# A nanobody against an archaeal NIPSNAP domain

Our target was a NIPSNAP domain-containing protein from a Candidatus Bathyarchaeota archaeon. The site combined a lysine-rich helix with a neighbouring strand, whose backbone offered hydrogen bonds.

Target sequence: MVYSEMKGETLLRYITFCEMTTDFLKKPLDERKEFIPKWSQTAKKYGIKLLFWGMPMGVNEHIVLVFETNESGKYFMFQREWLGLGTEEAGKYIKKSRTVTVY

Starting nanobody: QVQLQESGGGLVQAGGSLRLSCAASGSISSFWIMGWYRQAPGKQRELVAHSTRDGTTYYADSVKGRFTISRDNAKNTVYLQMNSLKPEDTAVYYCNAEADDSRGYIPDYWGQGTQVTVSS

The two are predicted to dock like this:
């Protein structure tokens, strides 16, 4: 629904690779997975869909996320809330991240 | 297959209350997020409220303090208690749920919508 009703806008996908802190990685897998819906919840505030997630292999990062939106300006706002300096996510659980944008 | 069945919409006077319910049925036993969106005619659909499985909630600024989301995880049911309703709350309200899928893809599901009309 959200995606199908935004006429004339191009969907963009943001592939974000996250290097996680030791405090996050010490958690059992079930507890680590419960962060995914919280991140999805934050993204939804900005009209951004968390399309899928995974634990990548062959790279230094521990989590990969794919976000989808047709409102690229709102991705920047989402990223500031989610990963901004002093937020609970940045520094506490996500050590650093890199994002590749795909159309 | 997953179906979301909404109920509780209707016509109410300004200042009144309604309680929406949405029950999920089908092959998915657990949903990470369940929540509500609304769309007024000629407007974009907007997020109203949602709740994660562990109870973390979010409310749009326009409904904070008036609406309360809750869920019964055993029944895969989400509720929206709407108090102090205003004519601006008039819209079709849609239930939305995100599944916990072990394949990494996060499918989401939508209800048919239920009309809420708040008269002045």
């Amino acid at each position: 629904m959200v995606y199908s009703e935004m006429k004339g806008e191009t969907l963009l996908r943001y592939i974000t690779f996250c290097e996680m802190t030791t405090d996050f990685l010490k958690k059992p897998l079930d507890e680590r997975k419960e962060f995914i819906p919280k991140w999805s919840q934050t993204a939804k505030k900005y009209g951004i869909k968390l399309l899928f997630w995974g634990m990548p292999m062959g790279v230094n990062e521990h989590i990969v996320l794919v976000f989808e939106t047709n409102e690229s300006g709102k991705y920047f706002m989402f990223q500031r809330e989610w990963l901004g300096l002093g937020t609970e996510e940045a520094g506490k659980y996500i050590k650093k991240s890199r994002t590749v944008t795909v159309y | 297959q997953v179906q979301l069945q909404e109920s509780g919409g209707g016509l109410v006077q300004a200042g009144g209350s309604l309680r929406l319910s949405c029950a999920a049925s089908g092959s998915i036993s657990s949903f990470w997020i369940m929540g509500w969106y609304r769309q007024a005619p000629g407007k974009q659909r907007e997020l109203v409220a949602h709740s994660t499985r562990d109870g973390t909630t979010y409310y749009a600024d326009s409904v904070k303090g008036r609406f309360t989301i809750s869920r019964d995880n055993a029944k895969n049911t989400v509720y929206l208690q709407m108090n102090s309703l205003k004519p601006e709350d008039t819209a079709v309200y849609y239930c939305n749920a995100e599944a916990d899928d072990s394949r990494g893809y996060i499918p989401d599901y939508w209800g048919q919508g239920t009309q809420v009309t708040v008269s002045s």

We number residues sequentially along each chain, without an antibody scheme. Every structure, and every gain, loss or tie, was an estimate from computation rather than a measurement.

At the outset, the binder's CDR1 and CDR2 lay against the target's helix, around P37, Q41 and K44, while CDR3 ran along the target's strand, from K49 to W53. Each variant was built on, and compared with, the best design so far, which we call the parent sequence. Mutations always refer to the binder.

## CDR2 on the helix, CDR3 on the strand

When introduced into this binder, D54F+I106H impaired predicted binding. In CDR2, D54 gave up a salt bridge with the target's K38, and the phenylalanine leaned on the target's E34 and P37 instead. In CDR3, I106 had nestled against target residues L50 to W53 and paired its backbone with L51. Histidine kept only W53 of these and made a backbone hydrogen bond to K49. Either mutation could have been responsible, and neither was kept.

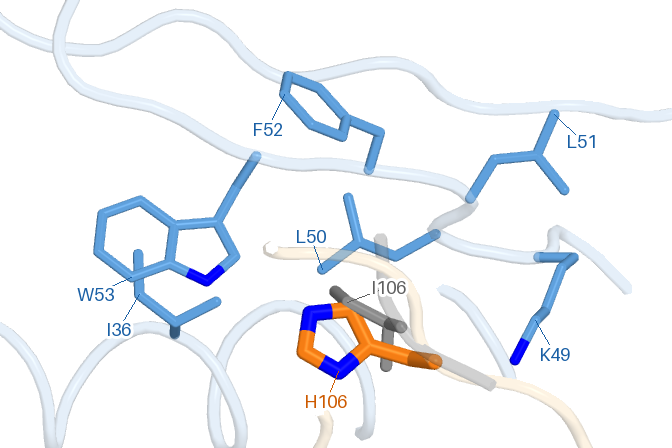
I106H beside target residues I36 and K49 to W53, with the old side chain gray, the new one orange and the target's residues blue. The close-ups each come from a single predicted structure, whose polar contacts are dashed; the text goes by what most predictions agree on, which may be fewer bonds.

Next came T56I+Y58F in CDR2, which left predicted affinity about where it was. Isoleucine preserved the backbone hydrogen bond to the target's Q41 and added contact with K38. Phenylalanine stayed against the target's K45 but left Q41. Neither hydroxyl seemed essential, and the parent sequence stood.

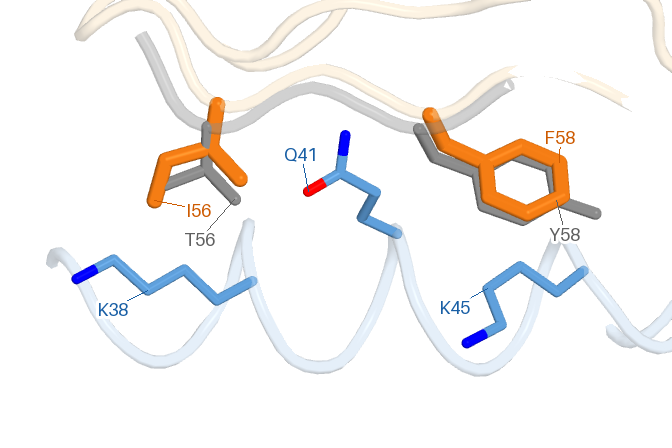
T56I+Y58F with the target's K38, Q41 and K45.

Variant Y105W+I106D behaved in the model as a compromised binder. Tryptophan settled against the target's F52, which the tyrosine had only grazed. Aspartate kept the backbone pairing with the target's L51 but lost F52 and W53. Both variants with a polar residue at 106 had now fared worse, suggesting that this greasy patch preferred a hydrophobic partner, although neither tested that position alone.

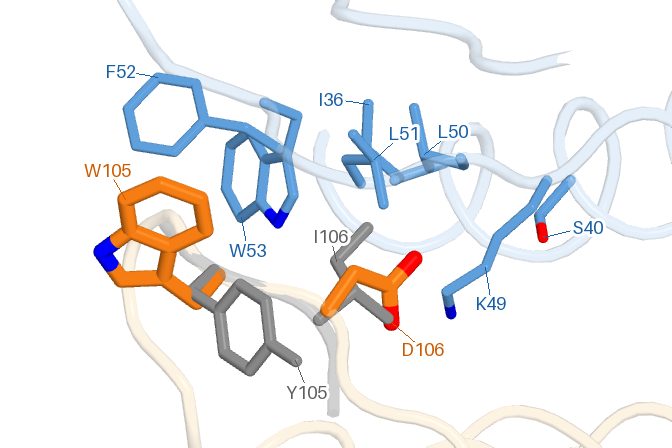
Y105W+I106D with target residues I36, S40 and K49 to W53.

Once D54Y was made, the computed interaction was essentially preserved. Like the earlier phenylalanine, tyrosine exchanged the salt bridge to the target's K38 for contact with E34 and P37. An aromatic ring was apparently tolerable here, which pointed toward I106H as the costlier half of the first variant. We kept D54.

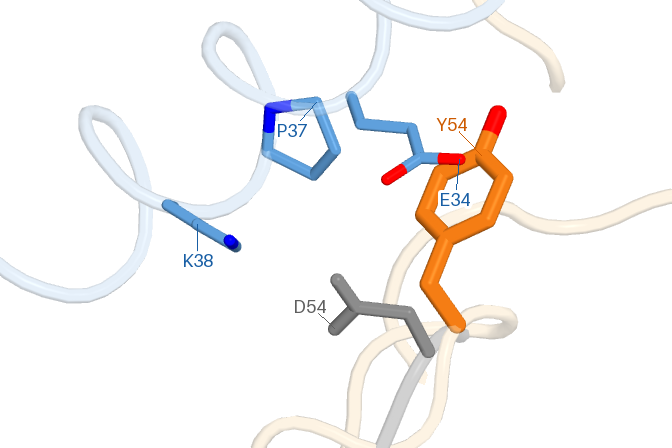
D54Y near the target's E34, P37 and K38.

## Charged residues at either end of the site

Introducing D108K into CDR3 severely impaired predicted binding. The aspartate had formed a salt bridge with the target's K49, and with lysine in its place the binder could not be positioned reliably. We therefore had no new contacts to read, but a positive charge facing the target's K49, with K44 nearby, would be expected to repel.

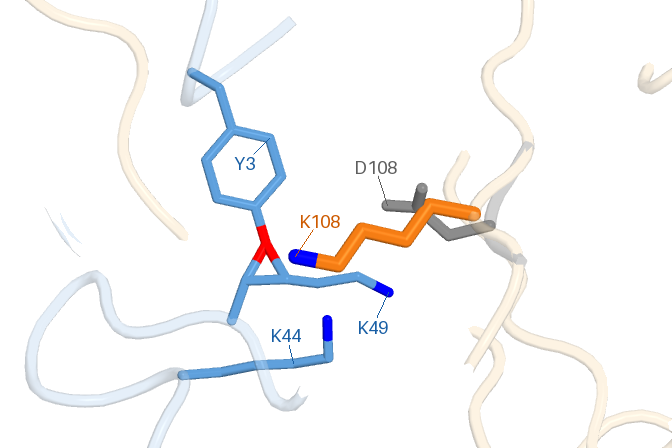
D108K, laid onto the earlier design's pose, with the target's Y3, K44 and K49.

As for R53K in CDR2, it left predicted affinity much as it was. Arginine had made a salt bridge with the target's E34, whereas lysine found no lasting partner. Meanwhile, the binder's R103 picked up the target's W53 and M55. The bridge appeared dispensable, but the parent sequence was unchanged.

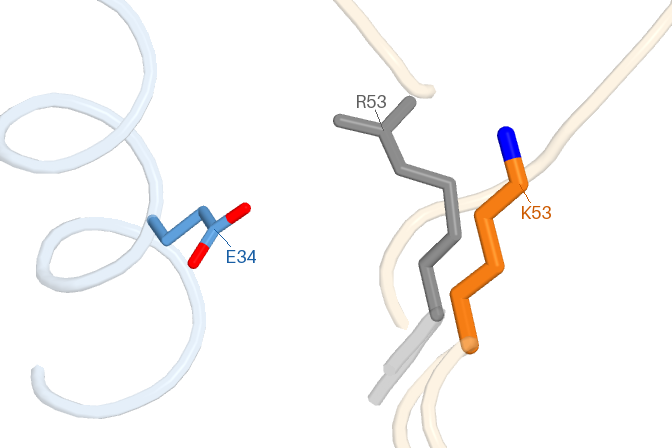
R53K with the target's E34.

## The face of the helix

Variant I33L, in CDR1, came out as an improved binder in the prediction. Isoleucine had touched the target's P37, S40 and Q41. Leucine kept S40 and Q41 but traded P37 for K44, and the binder's H50 lost a hydrogen bond to Q41. Leucine branches one carbon farther from the backbone, which may have suited it to the nonpolar stem of that lysine. This became the parent sequence.

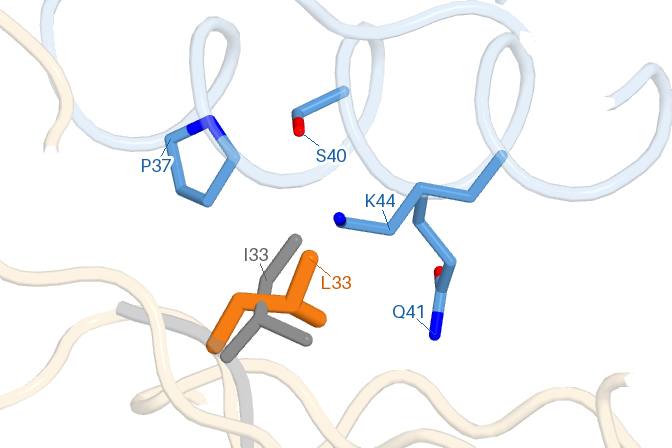
I33L against the target's P37, S40, Q41 and K44.

Once Y58Q+E98V was made, the modelled interaction was badly undermined. In CDR3, E98 had hydrogen-bonded to the target's S40 and formed a salt bridge with K44, and valine did neither. Glutamine at 58 lost the target's K45 and scarcely reached Q41. The binder's L33 and H50 also came away from K44. The hold on the helix seemed to loosen broadly, though we could not divide the blame.

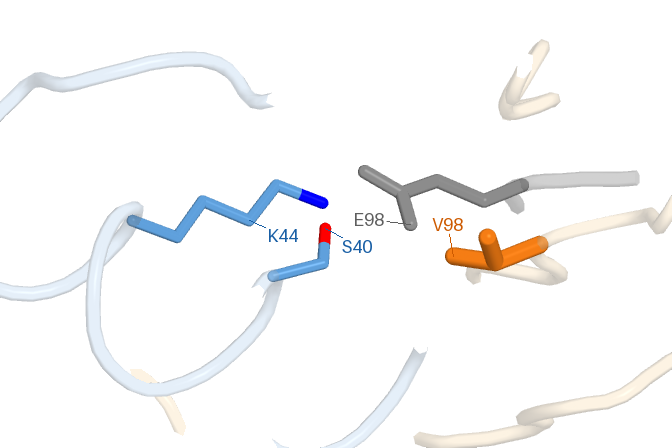
E98V with the target's S40 and K44.

When introduced together, H50T+E98Y had no appreciable effect on predicted binding. Threonine in CDR2 hydrogen-bonded to the target's Q41 but lost histidine's contact with K44. Tyrosine lay against the target's S40 and K44, while the binder's Y37 and N96 gained hydrogen bonds to that lysine. So the E98 salt bridge could be spared, perhaps because K44 remained well attended. The pair was not adopted.

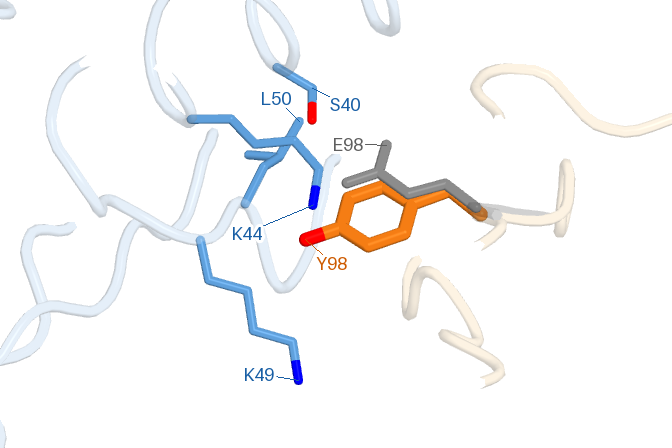
E98Y with the target's S40, K44, K49 and L50.

With L33W+T56Q, predicted affinity weakened sharply. Tryptophan retained the target's K44 but lost S40 and Q41, and glutamine gave up the backbone hydrogen bond from position 56 to Q41. The binder's W32 and T52 shed contacts too. An indole may have been too bulky where leucine fitted, but T56Q could also have contributed.

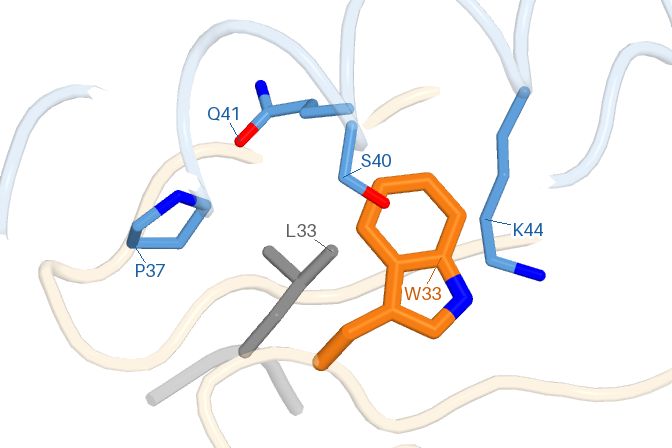
L33W against the target's P37, S40, Q41 and K44.

## CDR3 along the strand

Variant Y105R was predicted to be roughly equivalent to the parent sequence, and was set aside. Tyrosine had rested on the target's F52, while arginine only brushed L51 and F52. That such different chemistry was tolerated suggested this side chain contributed little.

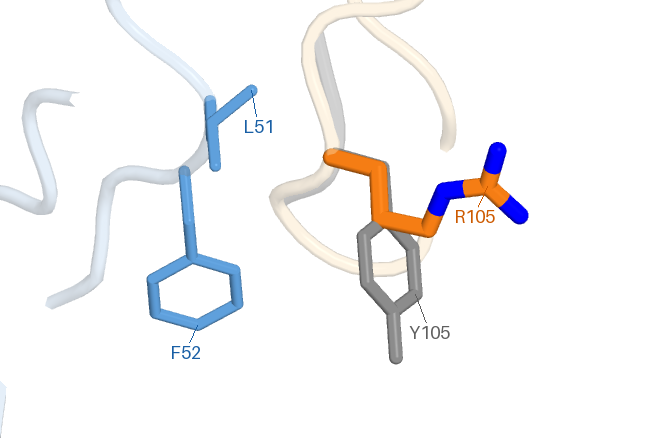
Y105R beside the target's L51 and F52.

Once D100E was made, the computed interaction was about as strong as before. Aspartate had lacked a consistent partner. The longer glutamate formed a salt bridge with the target's K33, and both touched and hydrogen-bonded to the target's W53. These new contacts did not explain the flat result, and D100 stayed.

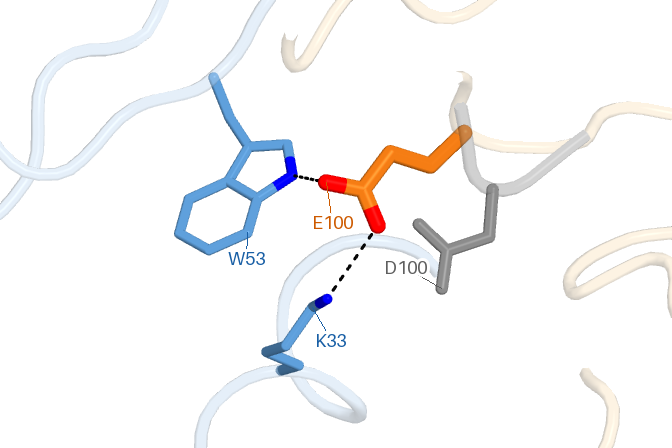
D100E with the target's K33 and W53.

Introducing A99P+R103Y improved predicted binding. Arginine had only skimmed the target's F52, but tyrosine spread over the target's W53, G54 and M55 and hydrogen-bonded to the M55 backbone. A flat ring with a polar tip plausibly suited this end of the strand. Position 99 had no persistent target contact before or after, though proline may have stiffened the loop. We could not separate the two, and both entered the parent sequence.

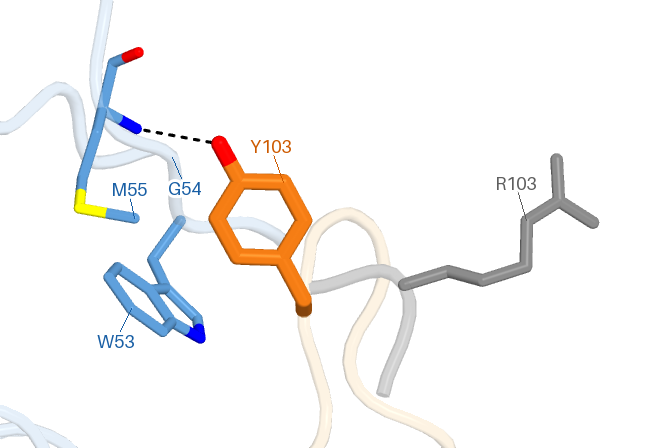
R103Y with the target's W53, G54 and M55, the old binder laid onto the new pose.

In the case of Y105F+I106V, predicted affinity stayed about level. Phenylalanine rested on the target's L51. Valine kept the backbone pairing with L51 and its contact with L50, and touched the target's F52 in place of W53. Unlike histidine and aspartate, valine shares isoleucine's branched, hydrophobic character, which probably helped it serve here. The parent sequence stood.

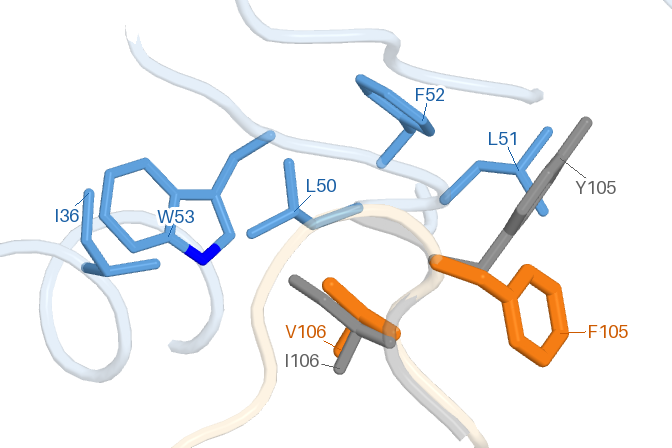
Y105F+I106V with target residues I36 and L50 to W53.

## Around the target's Q41, K44 and K49

Variant S51R+N96G behaved as a severely compromised binder in the model. S51 in CDR2 had been only marginally in touch with the target's Q41, as had N96 in CDR3 with K44, and the variant yielded no trustworthy arrangement of the complex. Such faint contacts did not account for the loss. A bulky arginine or a flexible glycine may have disturbed the nanobody's own structure.

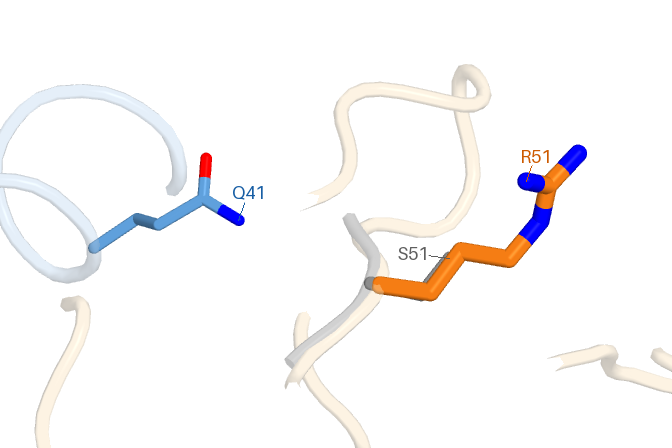
S51R, laid onto the earlier design's pose, near the target's Q41.

Once R53A+D108E was made, the predicted interaction was strengthened. Alanine surrendered the salt bridge with the target's E34, as lysine had done at no evident cost. At 108, aspartate had bridged to the target's K49, while glutamate, one carbon longer, engaged both K44 and K49. That reach was an appealing explanation, though removing a positive charge near a lysine-rich surface might also have helped. Both mutations were carried forward.

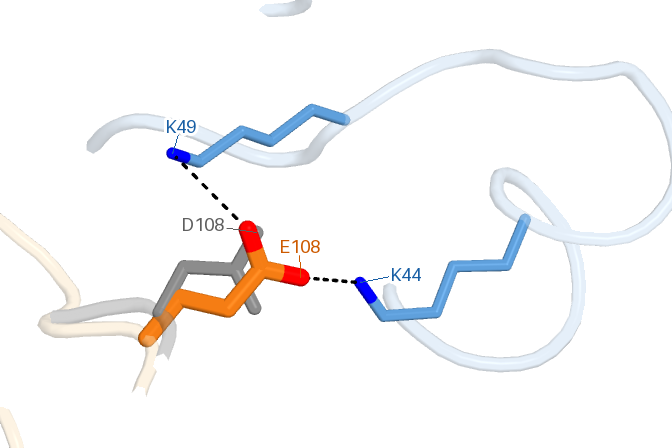
D108E with the target's K44 and K49.

When introduced into CDR2, T57Y made no real difference to predicted binding. Threonine and tyrosine alike hardly met the target's Q41, so the larger ring apparently found nothing useful to do, and we kept T57.

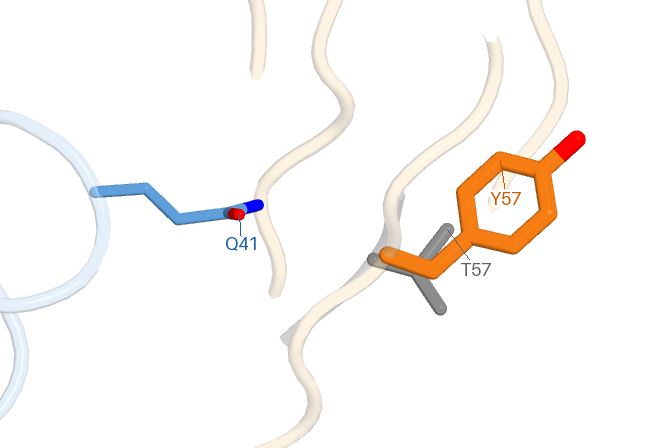
T57Y near the target's Q41.

## The whole interface

The best design carried I33L+R53A+A99P+R103Y+D108E. It was predicted to bind far better than the starting nanobody, and its interface was modelled with confidence.

Final sequence: QVQLQESGGGLVQAGGSLRLSCAASGSISSFWLMGWYRQAPGKQRELVAHSTADGTTYYADSVKGRFTISRDNAKNTVYLQMNSLKPEDTAVYYCNAEPDDSYGYIPEYWGQGTQVTVSS

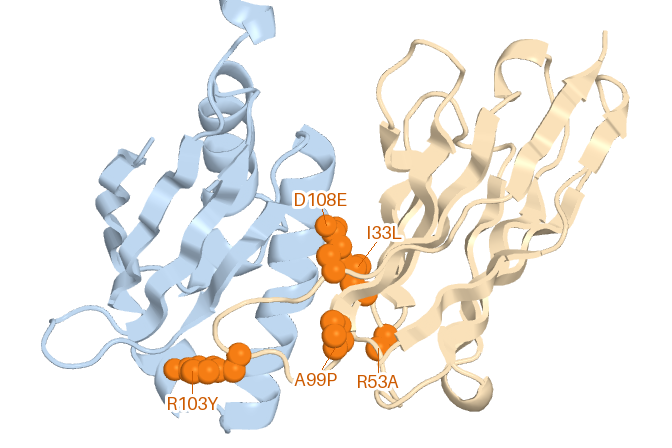
The whole final complex, with the target pale blue, the binder pale orange and side chains that differ from the start as orange spheres.

So what did this target want? On its helix, the predictions favored a medium-sized aliphatic residue at binder position 33, with leucine lying across the target's S40, Q41 and K44. The binder's W32, H50, T56 and Y58 supported that grip. Position 98 did best with a side chain reaching the target's S40 and K44, either glutamate or, alongside H50T, tyrosine. Facing the target's K44 and K49, the predictions favored an acid at 108, with glutamate in the best design.

Along the strand, they favored backbone pairing from binder positions 104 and 106 to the target's W53 and L51, a branched hydrophobic side chain at 106, and tyrosine at 103 together with proline at 99. Binder positions 53, 54, 57, 100 and 105 appeared forgiving.

The clearest thing to avoid was a positive charge at 108. With less certainty, because the mutations came in pairs, the predictions also argued against polar residues at 106 and against Y58Q+E98V, L33W+T56Q and S51R+N96G.